# Mutational analysis of a minibinder against an acyl-CoA thioesterase

The target is an acyl-CoA thioesterase from Gammaproteobacteria, and the binder is a helical minibinder of 67 residues.

Target sequence: MFEMTVEPRFAETDALGHIGNTTFPIWFEAARDPICRIFHPPMTLHDWPLILARLSIDFVAQTYLGAPVTVRTHIKRLGNSSCELVHEAWQKGAPVARATAVLVHFNYTTGRSAPIPDRVRAQLQEHLQEEPVAAAES

Starting design: MTERQRRELRRLARELARLIRRAGPLEALGGHPEQVEAFDRYSEAEQAGNFRQARRELRKLIRLYAQ

In silico complex, binder last:
């Protein structure tokens, strides 16, 4: 649903000319910005209401300098305070990495849980991509 | 929930917030699936006024982030 394109940089390569695995968390963090903006339109740090509670990355192919990488991001599941999303990184039309990330809505200032507000939930649901209905019914 | 119970939950949540901030952004790479479920159960329990369950989930989260 969301899409971001990055150009890999020479500083991001390892000695063998492949993009280093530590680069992907940084790209995925940037790819979450549209979702973070739905949660917190001001994008202000002093009242930032999100925790990245989990990030799991599968590296499925080598990534190279010299061609753009496209990161596609969609929401897989919405909990009471959690948002589980998927990042897919693509280069030259082939998948190179896939990640699951979990954002949690949490108020650091008050120390209270922060259920996803109904208005925010409605906007997030527009980007929800669930398993196919036939698979969910089996 | 009583005011005393709400104050206790706030103390626990502030402790959790401190642990999360100290963990840093890359600590999530090792995050437990239990953390995700506990966050949801904590927020549900707090909304329902279920002090014992909310405290249980906050204590679980504190333990998981303190490891």
């Amino acid at each position: 649903m969301f899409e971001m394109t990055v150009e890999p940089r020479f500083a991001e390569t390892d000695a063998l000319g492949h993009i280093g695995n530590t680069t992907f968390p940084i790209w995925f963090e940037a790819a979450r910005d549209p979702i973070c903006r739905i949660f917190h339109p001001p994008m202000t740090l002093h009242d930032w209401p999100l925790i990245l509670a989990r990030l799991s990355i599968d590296f499925v192919a080598q990534t190279y300098l010299g061609a753009p990488v496209t990161v596609r991001t969609h929401i897989k599941r919405l909990g009471n305070s959690s948002c589980e999303l998927v990042h897919e990184a693509w280069q030259k039309g082939a998948p190179v990495a896939r990640a699951t990330a979990v954002l949690v809505h949490f108020n650091y200032t008050t120390g209270r849980s922060a259920p996803i507000p109904d208005r925010v939930r409605a906007q997030l649901q527009e980007h929800l991509q669930e398993e196919p209905v036939a698979a969910a019914e089996s | 929930m009583t005011e005393r119970q709400r104050r206790e939950l706030r103390r626990l949540a502030r402790e959790l917030a401190r642990l999360i901030r100290r963990a840093g952004p890359l600590e999530a790479l090792g995050g437990h699936p239990e953390q995700v479920e506990a966050f949801d159960r904590y927020s549900e329990a707090e909304q329902a006024g279920n002090f014992r369950q909310a405290r249980r989930e906050l204590r679980k989260l504190i333990r998981l982030y303190a490891q």

The target site combines strand residues, including Ile51 to Leu55, Val102, Val104 and Phe106, with loops around Asn80 and between Tyr108 and Pro115. All structures and binding outcomes described here are computed, not measured in the laboratory.

## 1. D40N

Binder Asp40, in helix 2, forms a salt bridge with target Arg77 and hydrogen bonds with the backbone of Asn80 to Ser82 and the hydroxyls of Ser81 and Ser82. In the D40N mutant, the predicted interaction is greatly weakened. No reliable pose emerges, suggesting that a neutral amide cannot replace a carboxylate among these hydrogen-bond donors.

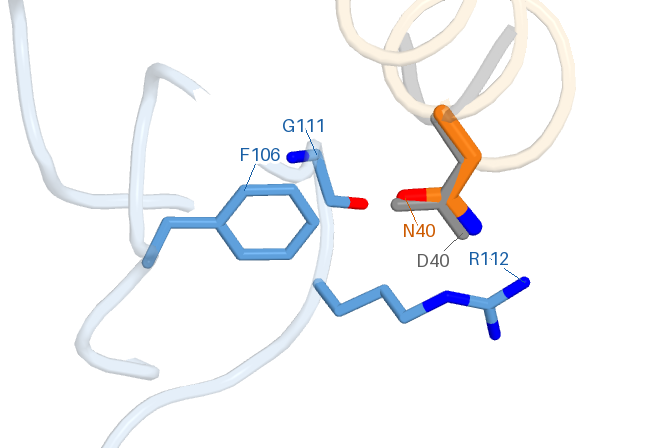
D40N with target Phe106, Gly111 and Arg112 (blue), the old binder overlaid on the new pose, with the old side chain gray and the new one orange. Throughout, dashed lines are the polar contacts of just the one model drawn; the description keeps to bonds found in a majority of the models.

## 2. D40L

Leucine replaces the same aspartate, which also lies against target Gly79. Applied to this binder, D40L is predicted to be highly detrimental to binding. The mutant cannot be placed with confidence, plausibly because a hydrocarbon side chain leaves the target's donors unpaired.

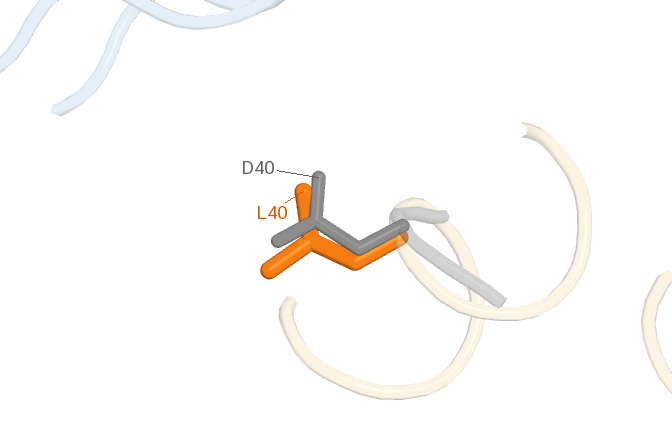
D40L, with the old binder overlaid on the new pose.

## 3. S43N

Binder Ser43, one helical turn along, hydrogen-bonds to target Asn80 and Ser81. S43N is expected to bind far more loosely than the starting design. Its binding mode is uncertain; the space beside this target loop may admit only a small side chain.

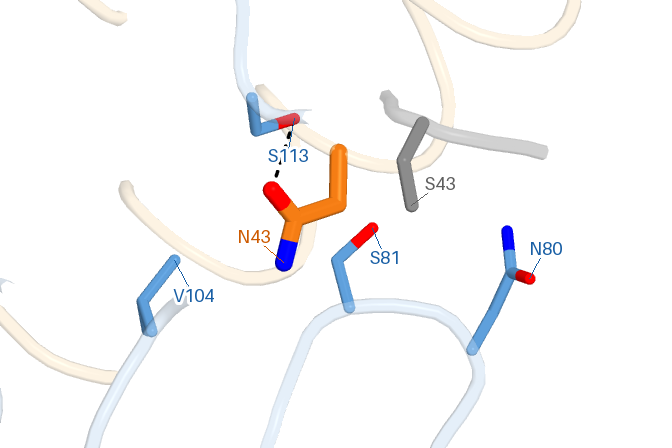
S43N with target Asn80, Ser81, Val104 and Ser113.

## 4. E46S and Q47E

In binder helix 2, Glu46 hydrogen-bonds to target Ser113, while Gln47 bonds to target Asn80 and rests on Pro115. For predicted binding, the pair is beneficial, and both mutations are carried forward.

The new Ser46 only grazes target Arg112, and Glu47 only grazes target Asn80 and Pro115. Elsewhere, binder Ile20 gains contact with target Phe106, binder Arg21 bonds to the target Tyr108 backbone, and the binder Phe39 backbone bonds to target Ser113, although binder Ala17 and Tyr42 lose some packing. The helices may settle better as a whole, but neither mutation can be credited alone.

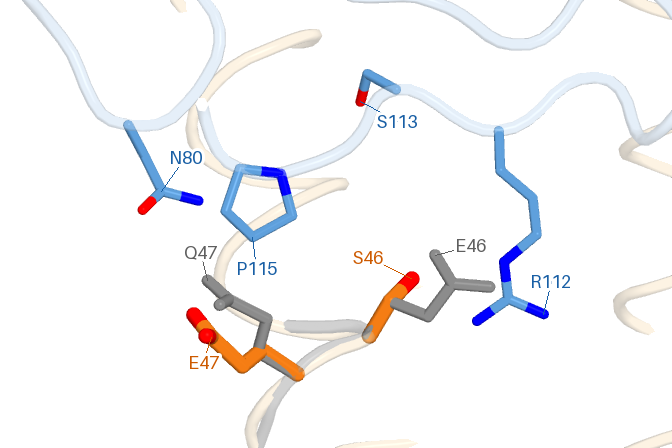
E46S and Q47E with target Asn80, Arg112, Ser113 and Pro115.

## 5. D40N

In the updated design, binder Asp40 still bonds to target Asn80 through Ser82, but lacks the Arg77 salt bridge. The computed effect of D40N on binding is again strongly detrimental. No dependable pose results, which suggests that the carboxylate matters for its hydrogen bonds even without the salt bridge.

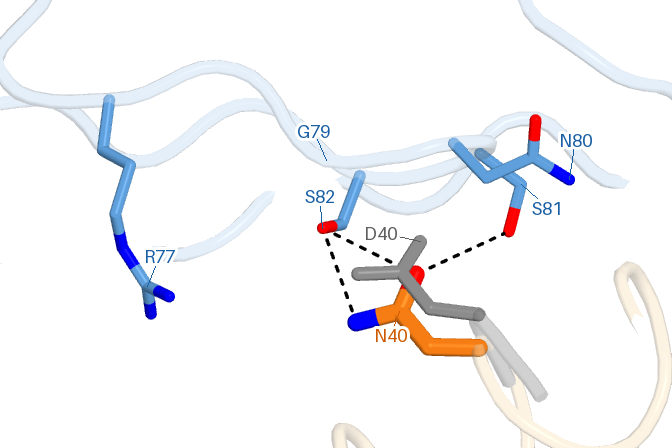
D40N with target Arg77 and Gly79 to Ser82.

## 6. G31Y and S43T

The backbone of binder loop residue Gly31 bonds to target Arg54, while binder Ser43 sits among target Asn80, Ser113 and Ala114. Predicted affinity after these mutations stands far below that of the best design so far. The complex is poorly defined. Losing glycine's flexibility or adding threonine's methyl group could each be responsible.

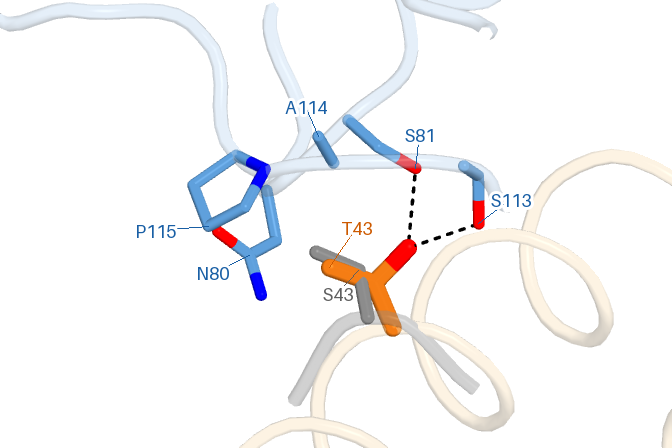
S43T with target Asn80, Ser81 and Ser113 to Pro115.

## 7. L29I

Leu29, in the binder loop, rests against target Leu55. In the L29I mutant, the modelled interaction is essentially preserved, and the mutation is not adopted. Isoleucine makes the same contact, so either aliphatic shape appears to serve.

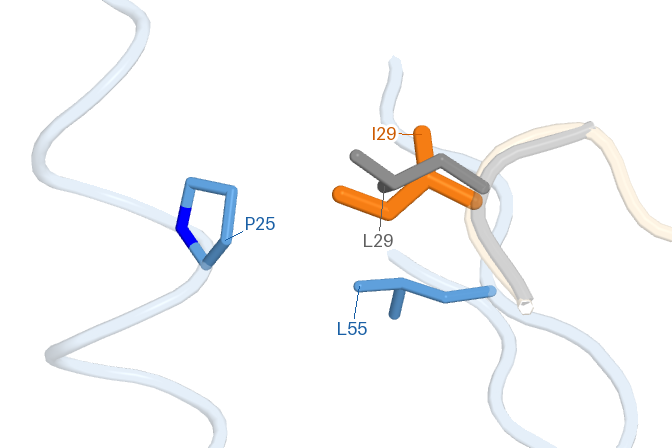
L29I with target Pro25 and Leu55.

## 8. Q35F

Gln35, in binder helix 2, makes only marginal contact with target Ala53. Q35F is predicted to be very harmful to binding. No trustworthy pose is found; a rigid ring may not fit beside the target strand.

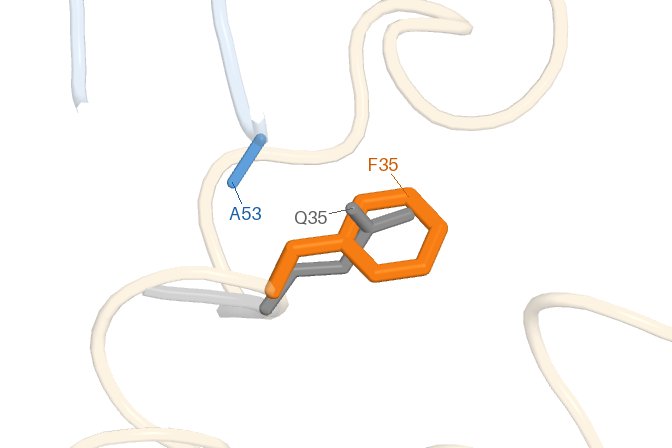
Q35F with target Ala53.

## 9. I20F

Ile20, in binder helix 1, nestles among target Ile51, Phe106 and Tyr108. I20F is expected to bind much more loosely than the best design so far. Its placement is uncertain. Although the patch is hydrophobic, phenylalanine is probably too large for it.

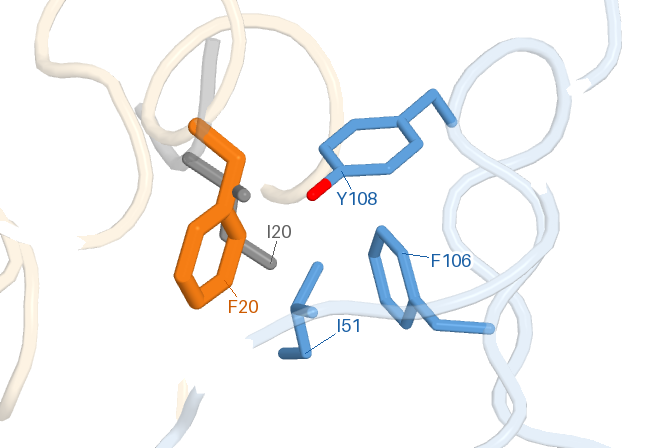
I20F with target Ile51, Phe106 and Tyr108.

## 10. E44L

Glu44, in binder helix 2, lies against target Asn80. For predicted binding, E44L is about neutral, and glutamate is retained. Leucine keeps the contact, implying that the charge here contributes little.

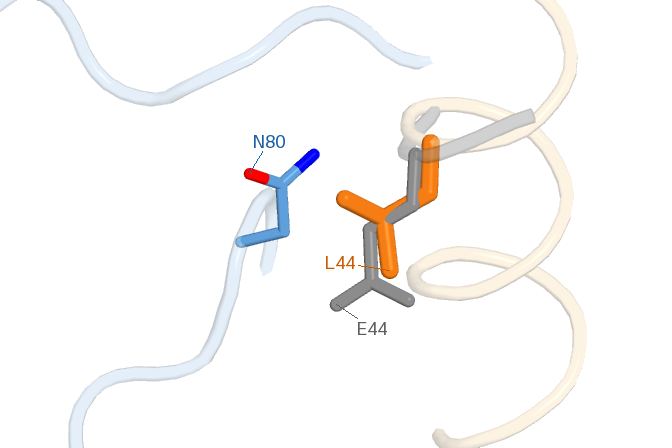
E44L with target Asn80.

## 11. D40L and E47Q

Binder Asp40 bonds to target Asn80 through Ser82, and binder Glu47, here reverted to glutamine, brushes target Asn80 and Pro115. The computed effect of the pair is severely detrimental. No reliable pose remains. D40L is the likelier cause, since it has a similar effect alone in the starting design.

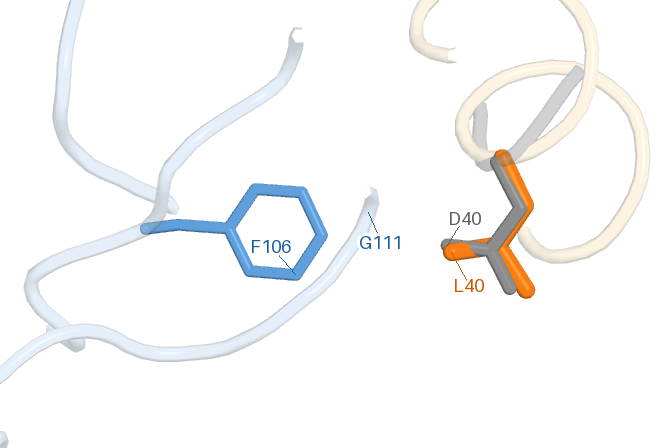
D40L with target Phe106 and Gly111, the old binder overlaid on the new pose.

## 12. D40E

This mutation lengthens binder Asp40, seated against target Gly79 to Ser82, by one methylene group. Predicted affinity after D40E stands below that of the best design so far. Glutamate keeps the bonds to the target backbone and Ser82 but loses the one to the Ser81 hydroxyl. Binder Phe39 also loses its backbone bond to target Ser81, and binder Glu44 leaves target Asn80. The carboxylate seems to preserve the pose, while aspartate's shorter reach fits it better.

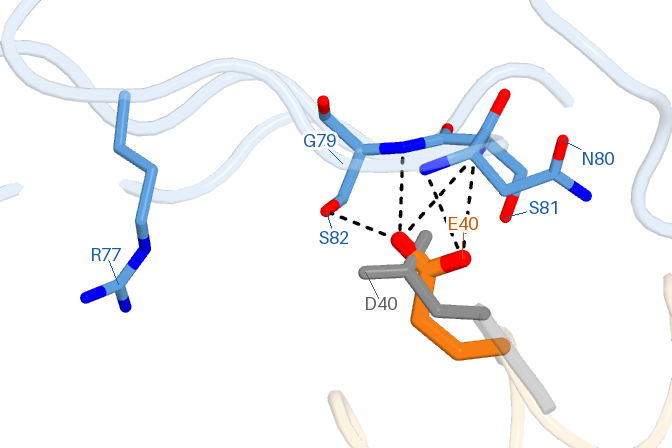
D40E with target Arg77 and Gly79 to Ser82.

## 13. E27T

Glu27, in the binder loop, has no persistent contact with the target. In the E27T mutant, the predicted interaction is strengthened, and the mutation is carried forward. Threonine makes no lasting contact either. Binder Gln35 gains a hydrogen bond to the target Ala53 backbone, while binder Gly30 loses a backbone bond to target Leu55. These contacts do not clearly explain the gain, which may reflect loop conformation.

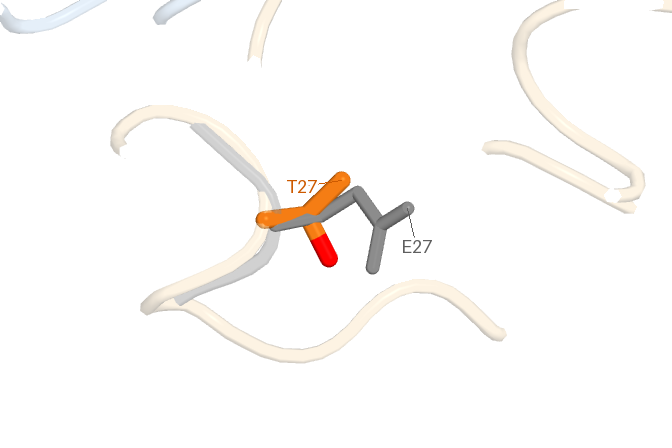
Close-up of E27T.

## 14. L26S and Y42W

Binder loop residue Leu26 has no stable target contact, whereas Tyr42 in helix 2 bonds to the target Gly111 backbone and lies against Gly111 and Arg112. Applied together, the mutations are predicted to be detrimental to binding.

Ser26 remains unengaged, and Trp42 meets target Phe106, Arg112 and Ser113 without the Gly111 bond. Binder Ala17 and Glu47 gain contacts, but binder Gln35 and Phe39 lose some, including those to target Ala53. The larger ring may shift helix 2, though an effect of L26S cannot be excluded.

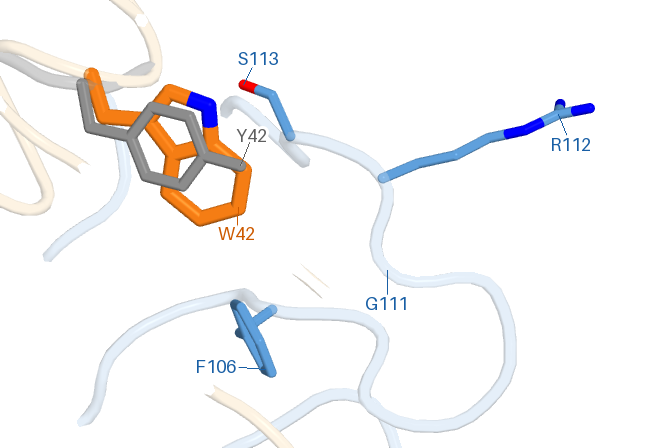
Y42W with target Phe106 and Gly111 to Ser113.

## 15. H32Q

His32, at the end of the binder loop, does not consistently touch the target. H32Q is expected to bind more tightly than the best design so far, and is carried forward. Glutamine lightly brushes target Arg54, and the bond from binder Gln35 to target Ala53 disappears. A flexible amide may suit the neighboring arginine, but the contacts offer little explanation.

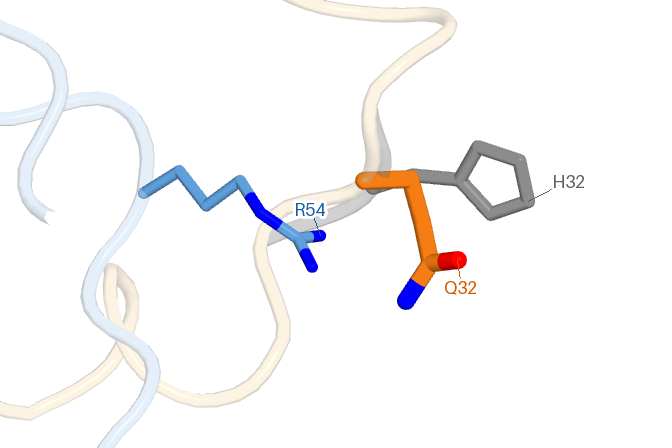
H32Q with target Arg54.

## 16. L29K and Q35I

Binder Leu29 leans on target Leu55, and binder Gln35 grazes target Ala53. For predicted binding, this pair is highly detrimental. The pose becomes unreliable, perhaps because lysine brings charge to a hydrophobic contact, or because branched isoleucine crowds the target strand.

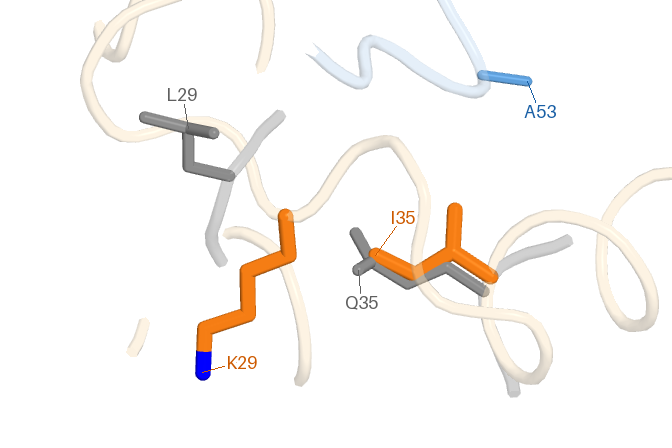
L29K and Q35I with target Ala53, the old binder overlaid on the new pose.

## 17. P25Y and A28S

In the binder loop, Pro25 has no lasting target contact, while Ala28 fits against target Leu52 and Arg54 and pairs backbone to backbone with Leu55. The computed effect of the two mutations is strongly unfavorable. No well-defined complex is obtained. Loss of proline's rigidity or a hydroxyl in alanine's place could disturb the pairing.

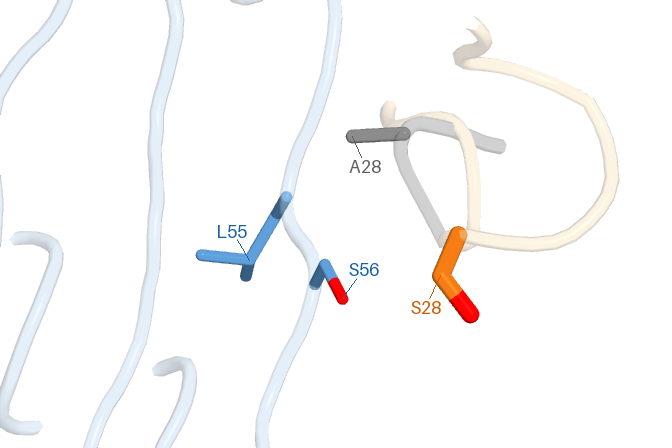
A28S with target Leu55 and Ser56, the old binder overlaid on the new pose.

## 18. A13S and P25Y

Ala13, in binder helix 1, touches target Gly111, and binder Pro25 is unengaged. Predicted affinity after these mutations stands far below that of the best design so far. Ser13 keeps the Gly111 contact, although binder Tyr42 stops packing there. The new Tyr25 bonds to the backbone of the target's own Pro25 and contacts that residue and target Leu52 and Leu55.

The added contacts do not explain the decline. Both mutants containing P25Y fare poorly, hinting that proline shapes the binder loop, but neither isolates it.

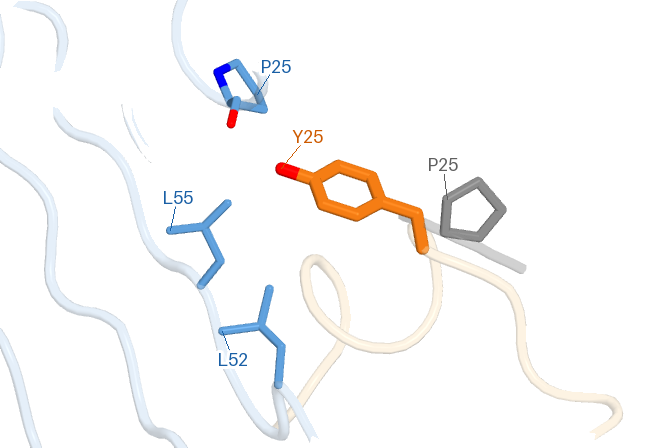
Binder P25Y with target Pro25, Leu52 and Leu55.

## 19. Y42R and Y65E

Binder Tyr42 engages target Gly111 and Arg112, while Tyr65 in binder helix 3 just reaches target Ile51 and Ala53. In this double mutant, the predicted interaction is greatly weakened. Its pose is uncertain. The new arginine may be repelled by target Arg112, or the glutamate may be ill suited to its nonpolar neighbors.

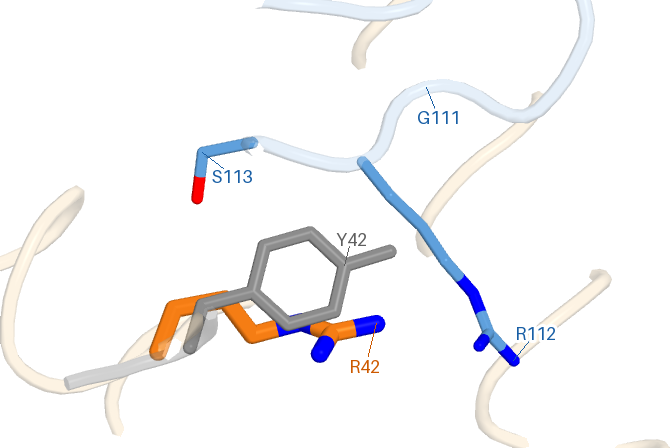
Y42R with target Gly111, Arg112 and Ser113.

## Final design and target preferences

The best design overall carries E27T, H32Q, E46S and Q47E, and is predicted to bind far better than the starting design, with a confidently modelled interface.

Final sequence: MTERQRRELRRLARELARLIRRAGPLTALGGQPEQVEAFDRYSEASEAGNFRQARRELRKLIRLYAQ

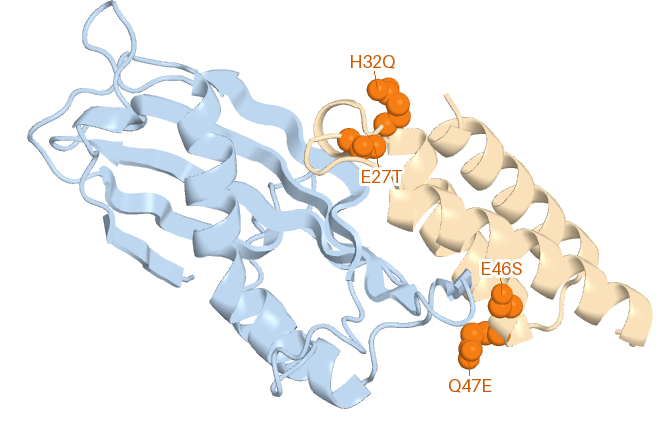
The final complex, with the target pale blue, the binder pale orange and side chains that differ from the start as orange spheres.

The predictions most clearly favor aspartate at binder position 40, where a short carboxylate accepts hydrogen bonds from target Asn80 to Ser82. Glutamate is poorer, and asparagine and leucine are far poorer. Nearby, they favor a small serine at 43 and, on evidence from double mutants only, tyrosine at 42.

The modelled hydrophobic interface rests on binder Leu16, Ile20, Val36 and Phe39, which cover target Ile51, Ala53, Val102, Val104 and Phe106. Of these binder positions only 20 is varied, and isoleucine is preferred to phenylalanine. In the binder loop, Ala28 and Gly31 supply backbone hydrogen bonds and position 29 accepts leucine or isoleucine. Double mutants argue tentatively for keeping binder Pro25, Ala28 and Gly31.

The predicted gains lie at the margins of the interface, with threonine at binder position 27, glutamine at 32, and serine and glutamate together at 46 and 47. The predictions disfavor losing the carboxylate at 40, adding bulk at 20, 35 or 43 and, less certainly, introducing charge at 29, 42 or 65.